Reviewing a minibinder against a Pseudoalteromonas DUF2188 protein

The starting design is a 92-residue helical minibinder that rests its second and fourth helices against the target, a DUF2188 domain-containing protein from Pseudoalteromonas. All structures and outcomes described here are predictions from a structural model, plausible but untested by experiment.

Target sequence: MSDKFVVFDEEDVWGCGDTEAEALEEAKTWYENADNNFEINYSNGNLVLASCNEDLVTFIERNSGNGVRLTKNKQGEAIMLSEINKDVRH

Starting design: SEFEENLSPEELEEFRKMKLIARLIERAKNMGRFFGYEYAEKRGLPVEVAERIIDAVDERIEEILRENDDLDEIIQEIADLLVILMRLFKAQ

A model of the two together, with the target as the first chain:
Amino acid sequence: MSDKFVVFDEEDVWGCGDTEAEALEEAKTWYENADNNFEINYSNGNLVLASCNEDLVTFIERNSGNGVRLTKNKQGEAIMLSEINKDVRH
Amino acid sequence: SEFEENLSPEELEEFRKMKLIARLIERAKNMGRFFGYEYAEKRGLPVEVAERIIDAVDERIEEILRENDDLDEIIQEIADLLVILMRLFKAQ
């Protein structure tokens, strides 16, 4: 189902691609130009690589100016942060 | 593909860099558009202000491409532009 990849941190999406390598290369290229340490932040989990569906990548690309906030679901896929609060029945 | 099968290692690397450049340019244009409209909206300015910001980003990209003949330099200049755009967005 998921055939795309994203690299993101708590605030921003830094890379997208058809492969893990493409997403990582985009992210590393400008993350480091922003005076951040890519290797440290990737190893400590601040930068996350995850799979996602094509619709999410399309949304990210149309809304890319930062502020698209993602998280990983239990399956390890990237989803919009707003989707994590789905069951409100009491 | 057959196209990629006939490329030398050096030509494959150039192809990869050109693809990266295209992705970074598209990202910069989208960031410029988002920043421009948000900047004008937040300040109650006419949409023409957003359009001038967008045009300035496009003009900067064209300048980078025109003035640099090394793919690595182009990548670095576009990446620097992305950082500038992100910092401008976050500062407002």

On binder helix 2, R16, R23 and R27 form salt bridges with target E25 or E26, while M31 lies against target W30 and G65. On helix 4, A79, L82 and M86 gather around that same tryptophan, Q76 and D80 hydrogen-bond to target N33, and K90 pairs with target E11 and D12. Each round alters the best design so far, the incumbent, and is judged against it.

Round 1 tries A79→Q, at a helix 4 alanine that sits against target T29 and W30. Predicted binding is much weaker, and the change is dropped. The model cannot place the variant reliably, so there are no new contacts to read. A likely reason is that glutamine does not fit where a methyl group did.

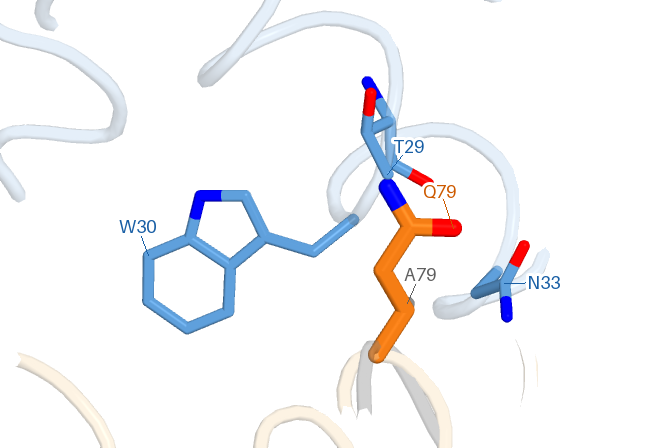
Binder A79→Q overlaid on the earlier pose, with the old side chain in gray, the new one in orange, and target T29, W30 and N33 in blue. Throughout, dashed lines are the polar contacts of just the one model drawn; the text follows the consensus of the predictions, so the two can differ.

Round 2 makes V83→T, where the valine touches target N33 and A34. Predicted affinity is essentially unchanged, so the starting design stays. Threonine, similar in shape to valine, keeps the A34 contact and hydrogen-bonds to N33. Binder Q76 loses its own bond to N33 and A79 loses its packing, which may cancel the gain.

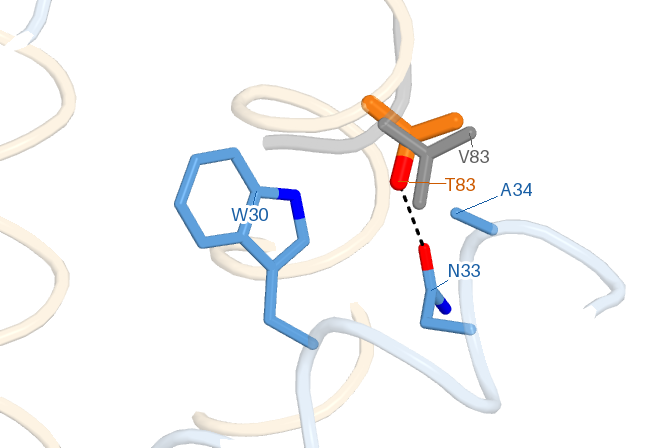
Binder V83→T beside target W30, N33 and A34.

Round 3 combines D80→N + M86→R. The aspartate hydrogen-bonds to target N33, and the methionine rests on target W14 and W30. Predicted binding is stronger, and this becomes the incumbent. Binder N80 only grazes N33, but R86 keeps the W30 contact, reaches target D12, and hydrogen-bonds to target N66 and the backbone of V13 and S64. Both changes make the binder more positive, which plausibly suits this acidic target, though neither is tested alone.

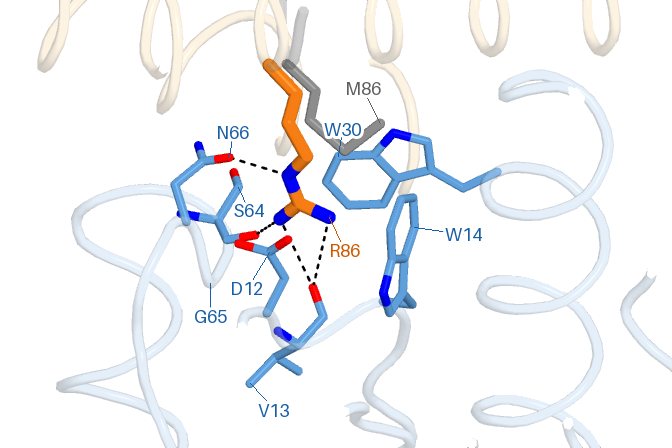
Binder M86→R among target D12, V13, W14, W30, S64, G65 and N66.

Round 4 tests L82→S + R87→Y. The leucine lies against target W30, and the arginine now only brushes target A34 and D35. The pair gives far lower predicted affinity and is set aside. Binder S82 still meets W30, Y87 finds no lasting partner, and R86 loses its bonds to the target backbone while gaining a salt bridge to D12. A small polar serine probably covers tryptophan poorly, but the lost positive charge may also matter.

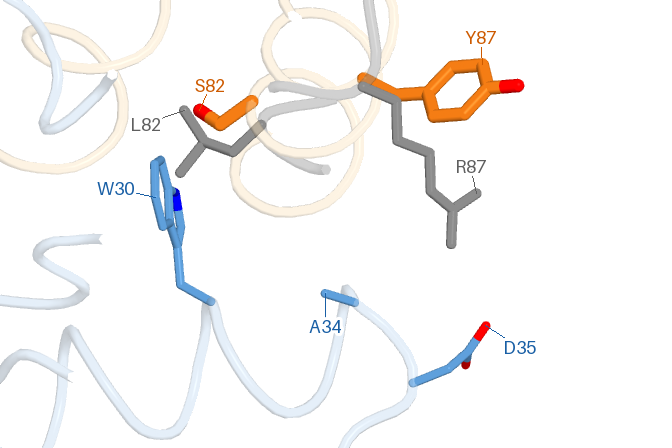
Binder L82→S + R87→Y with target W30, A34 and D35.

Round 5 makes K90→I, replacing the lysine paired with target E11 and D12. Predicted binding weakens, and the lysine stays. Isoleucine makes no stable contact with the target. It has no charge to offer the carboxylates, so the missing salt bridges are the likely cost.

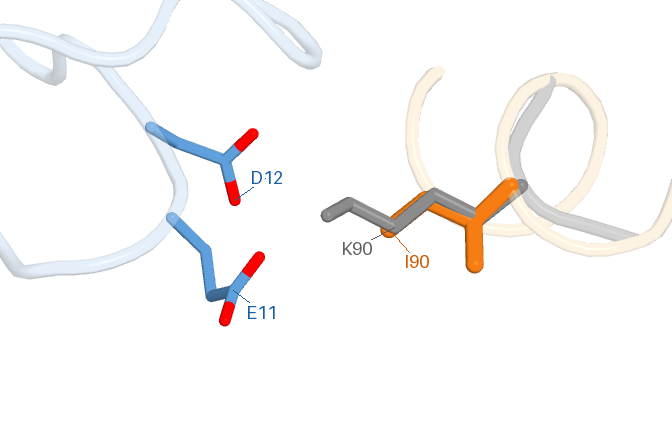
Binder K90→I near target E11 and D12.

Round 6 pairs R27→E + K90→R. Binder R27 forms salt bridges with target E26 and E61 and touches S64, while the lysine engages target E11 and D12. Predicted affinity falls sharply, and neither change is kept. No dependable bound arrangement emerges. Placing a glutamate between target glutamates looks more disruptive than exchanging one basic residue for another, although the round does not separate the two.

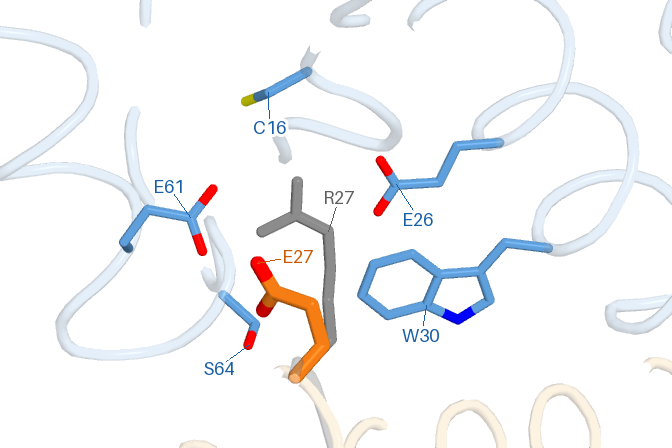
Binder R27→E overlaid on the earlier pose, with target C16, E26, W30, E61 and S64.

Round 7 tries L24→Y, at a helix 2 leucine in light contact with target E26 and T29. The result is much weaker predicted binding, and the incumbent stands. The model finds no convincing placement, so contacts cannot explain the loss. One possibility is that the hydroxyl at the tip of the ring lacks room or a partner.

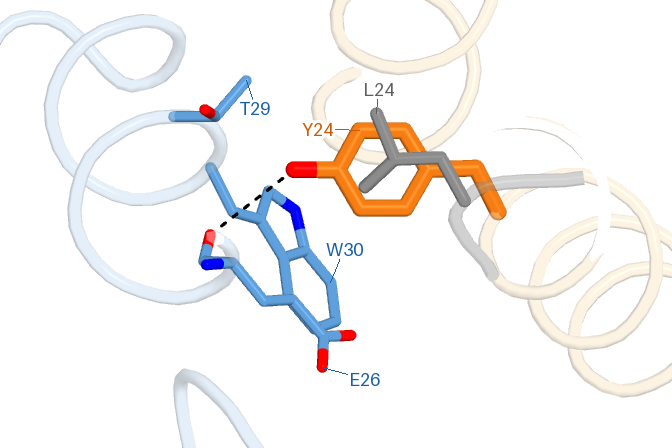
Binder L24→Y facing target E26, T29 and W30.

Round 8 makes R86→W. The arginine touches target D12, W30 and N66 and bonds to the backbone of V13 and S64. Predicted affinity holds about level, and arginine is retained. The new tryptophan hydrogen-bonds to target D12 and nestles against W14, W30 and A34. This site seems to accept different large side chains that combine a broad packing surface with a hydrogen-bond donor.

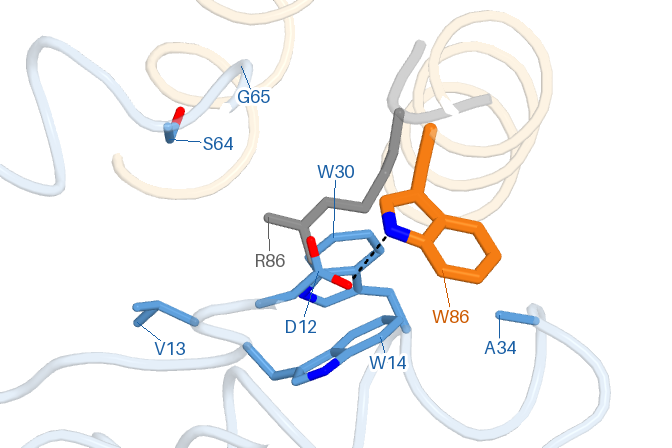
Binder R86→W among target D12, V13, W14, W30, A34, S64 and G65.

Round 9 brings together L20→R + L82→G + F89→Y + K90→R. On the target, the first leucine touches E25 and E26, the second touches W30, the phenylalanine meets N66, and the lysine pairs with E11 and D12. Predicted binding is far weaker, and the set is discarded. Binder R20 bonds to target E25 and T29, Y89 stays on target N66, and R90 engages target D12 and N66, but G82 hardly reaches target W30. Glycine removes packing and tends to destabilize helices, making it a reasonable but unproven suspect.

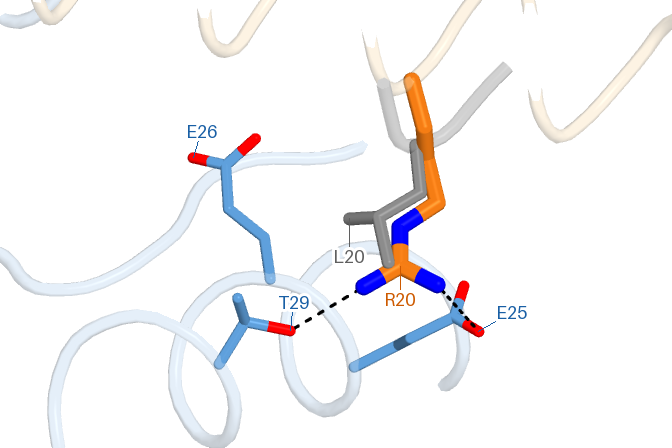
Binder L20→R beside target E25, E26 and T29.

Round 10 tests R87→M + K90→M, replacing the arginine that skims target A34 and D35 and the lysine that bridges to target E11 and D12. Predicted affinity is lower, so both original residues remain. Neither methionine holds a contact with the target. As in round 5, the end of helix 4 appears to need positive charge more than hydrophobic surface.

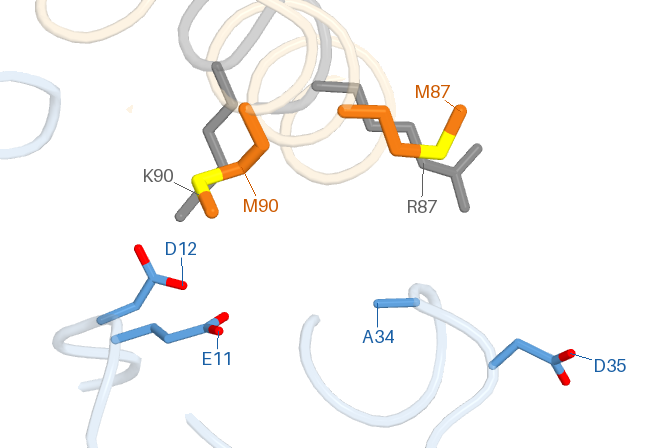
Binder R87→M + K90→M with target E11, D12, A34 and D35.

Round 11 makes L82→I, at the leucine lying on target W30. Binding is predicted to be weaker, and leucine stays. Isoleucine still touches W30, and the shifts elsewhere are mixed, so the contacts give no clear explanation. Branching close to the backbone may suit the helix or the ring less well.

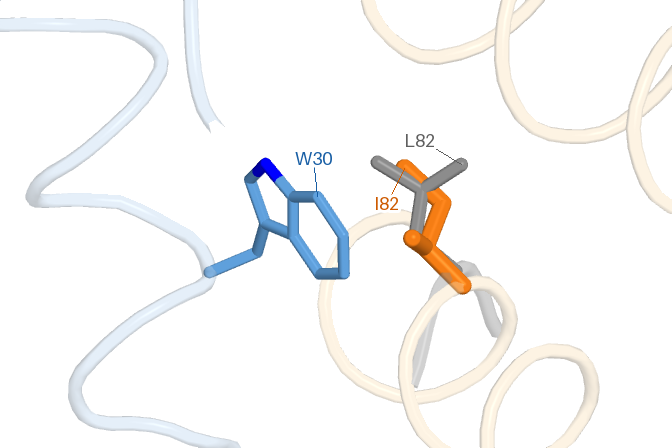
Binder L82→I against target W30.

Round 12 tries E26→R on the binder's own helix 2, where the glutamate has no regular contact with the target. Predicted affinity rises, and the variant takes over as incumbent, carrying N80 and R86 with it. The new arginine forms a salt bridge with target E61, leaving the other contacts as they were. It probably turns a repulsion at the edge of the interface into an attraction.

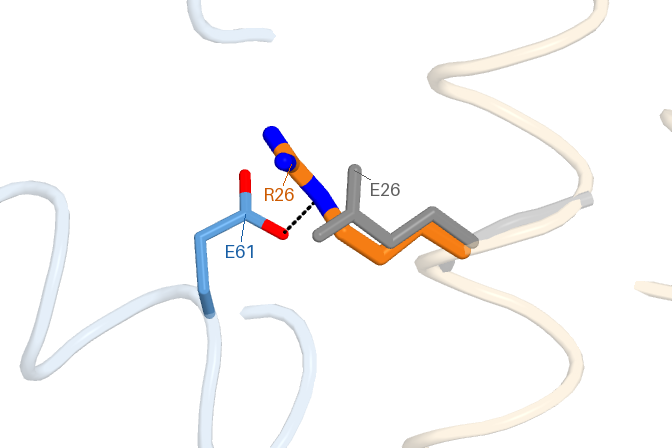
Binder E26→R near target E61.

Round 13 combines R23→Q + L24→Y + L82→A + F89→W. On the target, the arginine bonds to the C16 backbone and pairs with E22, the first leucine grazes E26 and T29, the second rests on W30, and the phenylalanine touches N66. Predicted binding is much weaker, and nothing carries forward. The variant has no trustworthy placement. Tyrosine at 24 was already damaging alone and could be enough here, so little can be concluded about the other changes.

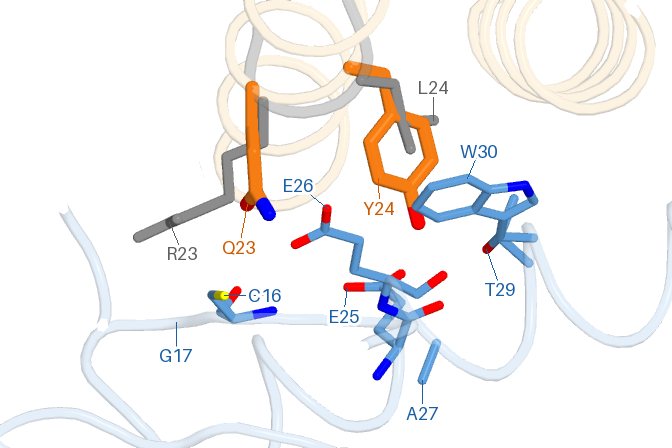
Binder R23→Q + L24→Y overlaid on the earlier pose, with target C16, G17, E25, E26, A27, T29 and W30.

Round 14 tests F34→N + R66→E. Binder F34 lies against target N63, while binder R66, on helix 3, has no settled target contact. There is no appreciable change in predicted affinity, and the incumbent stays. The asparagine hydrogen-bonds to the target backbone at R62 and S64, and the glutamate remains out of contact. Exchanging aromatic packing for polar bonds appears to be a roughly even trade.

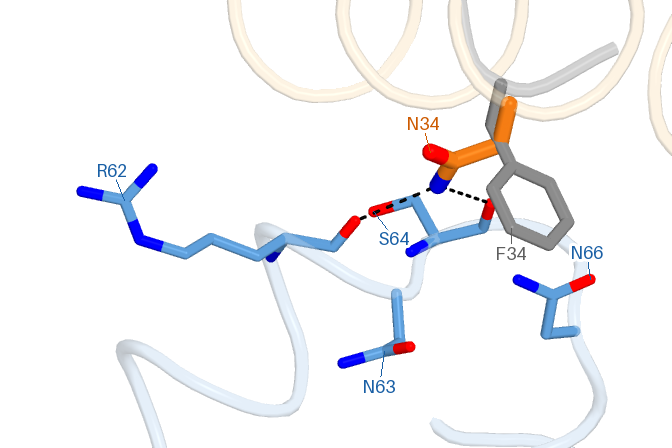
Binder F34→N beside target R62, N63, S64 and N66.

Round 15 makes L24→F + F34→N + R66→E + V83→T. The leucine lightly touches target E26 and T29, the outgoing phenylalanine meets target N63, the arginine has no consistent partner, and the valine rests on target N33 and A34. Predicted binding strengthens, and all four changes enter the incumbent. Binder F24 settles against target T29 and W30, N34 again bonds to the target backbone, and T83 hydrogen-bonds to target W30 and N33. The other three changes were neutral in earlier rounds, which points toward F24, but it is not isolated and they may act together. The contrast with tyrosine suggests that the hydroxyl, more than the ring, was the difficulty at 24.

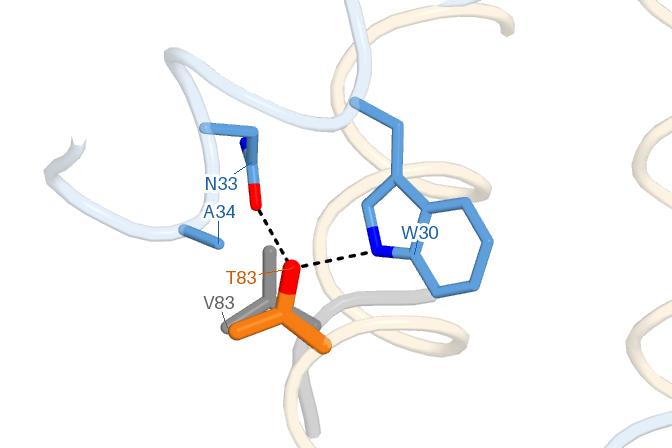
Binder V83→T with target W30, N33 and A34.

Round 16 tries R16→V + R86→V. Binder R16 touches target E22 and pairs with E25, while R86 now forms salt bridges with target E11 and D12 and lies on W14 and W30. Predicted affinity is lower, and both arginines are kept. Binder V16 loses touch with the target, and V86 retains only target W30. Short, uncharged valines probably cannot replace the arginines' reach to acidic groups, though each position's share is unknown.

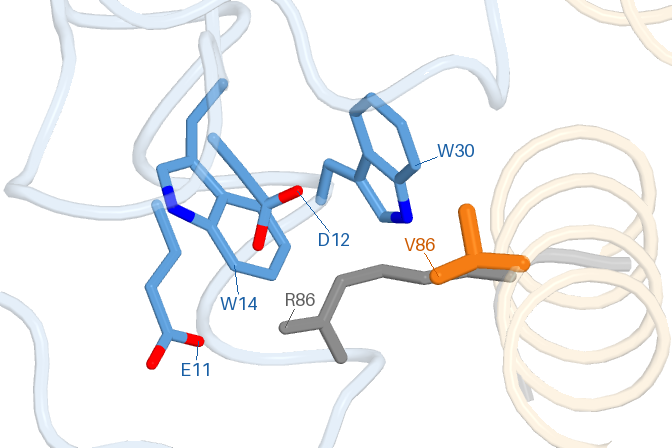
Binder R86→V among target E11, D12, W14 and W30.

The best design overall is the one from round 15, with far stronger predicted binding than the start. It carries L24→F + E26→R + F34→N + R66→E + D80→N + V83→T + M86→R.

Final design: SEFEENLSPEELEEFRKMKLIARFIRRAKNMGRNFGYEYAEKRGLPVEVAERIIDAVDERIEEILEENDDLDEIIQEIANLLTILRRLFKAQ

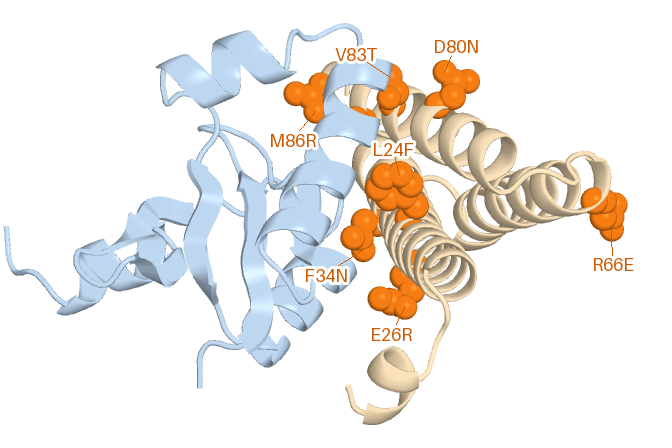
The whole final complex, with the target in pale blue, the binder in pale orange, and side chains that differ from the start as orange spheres.

The predictions favor a binder that packs closely around target W30 and surrounds that patch with long, positively charged side chains. Binder F24, M31 and L82 supply the packing, with leucine preferred at 82 even over isoleucine, and a small alanine preferred over glutamine at 79. Position 86 does best with a large residue, arginine or tryptophan, that spans the target's tryptophans and D12. Around them, binder R16, K19 and R23 face the target's acidic stretch from D18 to E26, binder R26 and R27 lie by target E61, R87 meets target D35, and K90 pairs with target E11 and D12. The clearest evidence for charge comes from the single changes at binder positions 26 and 90. Binder N34 and T83 add hydrogen bonds that are tolerated but show no separate benefit.

The predictions argue against tyrosine at binder position 24 and hydrophobic residues at 90. Less certainly, because the changes came in groups, they also disfavor an acid at 27, small residues at 82, and trading the arginines at 16 and 86 for short, uncharged side chains.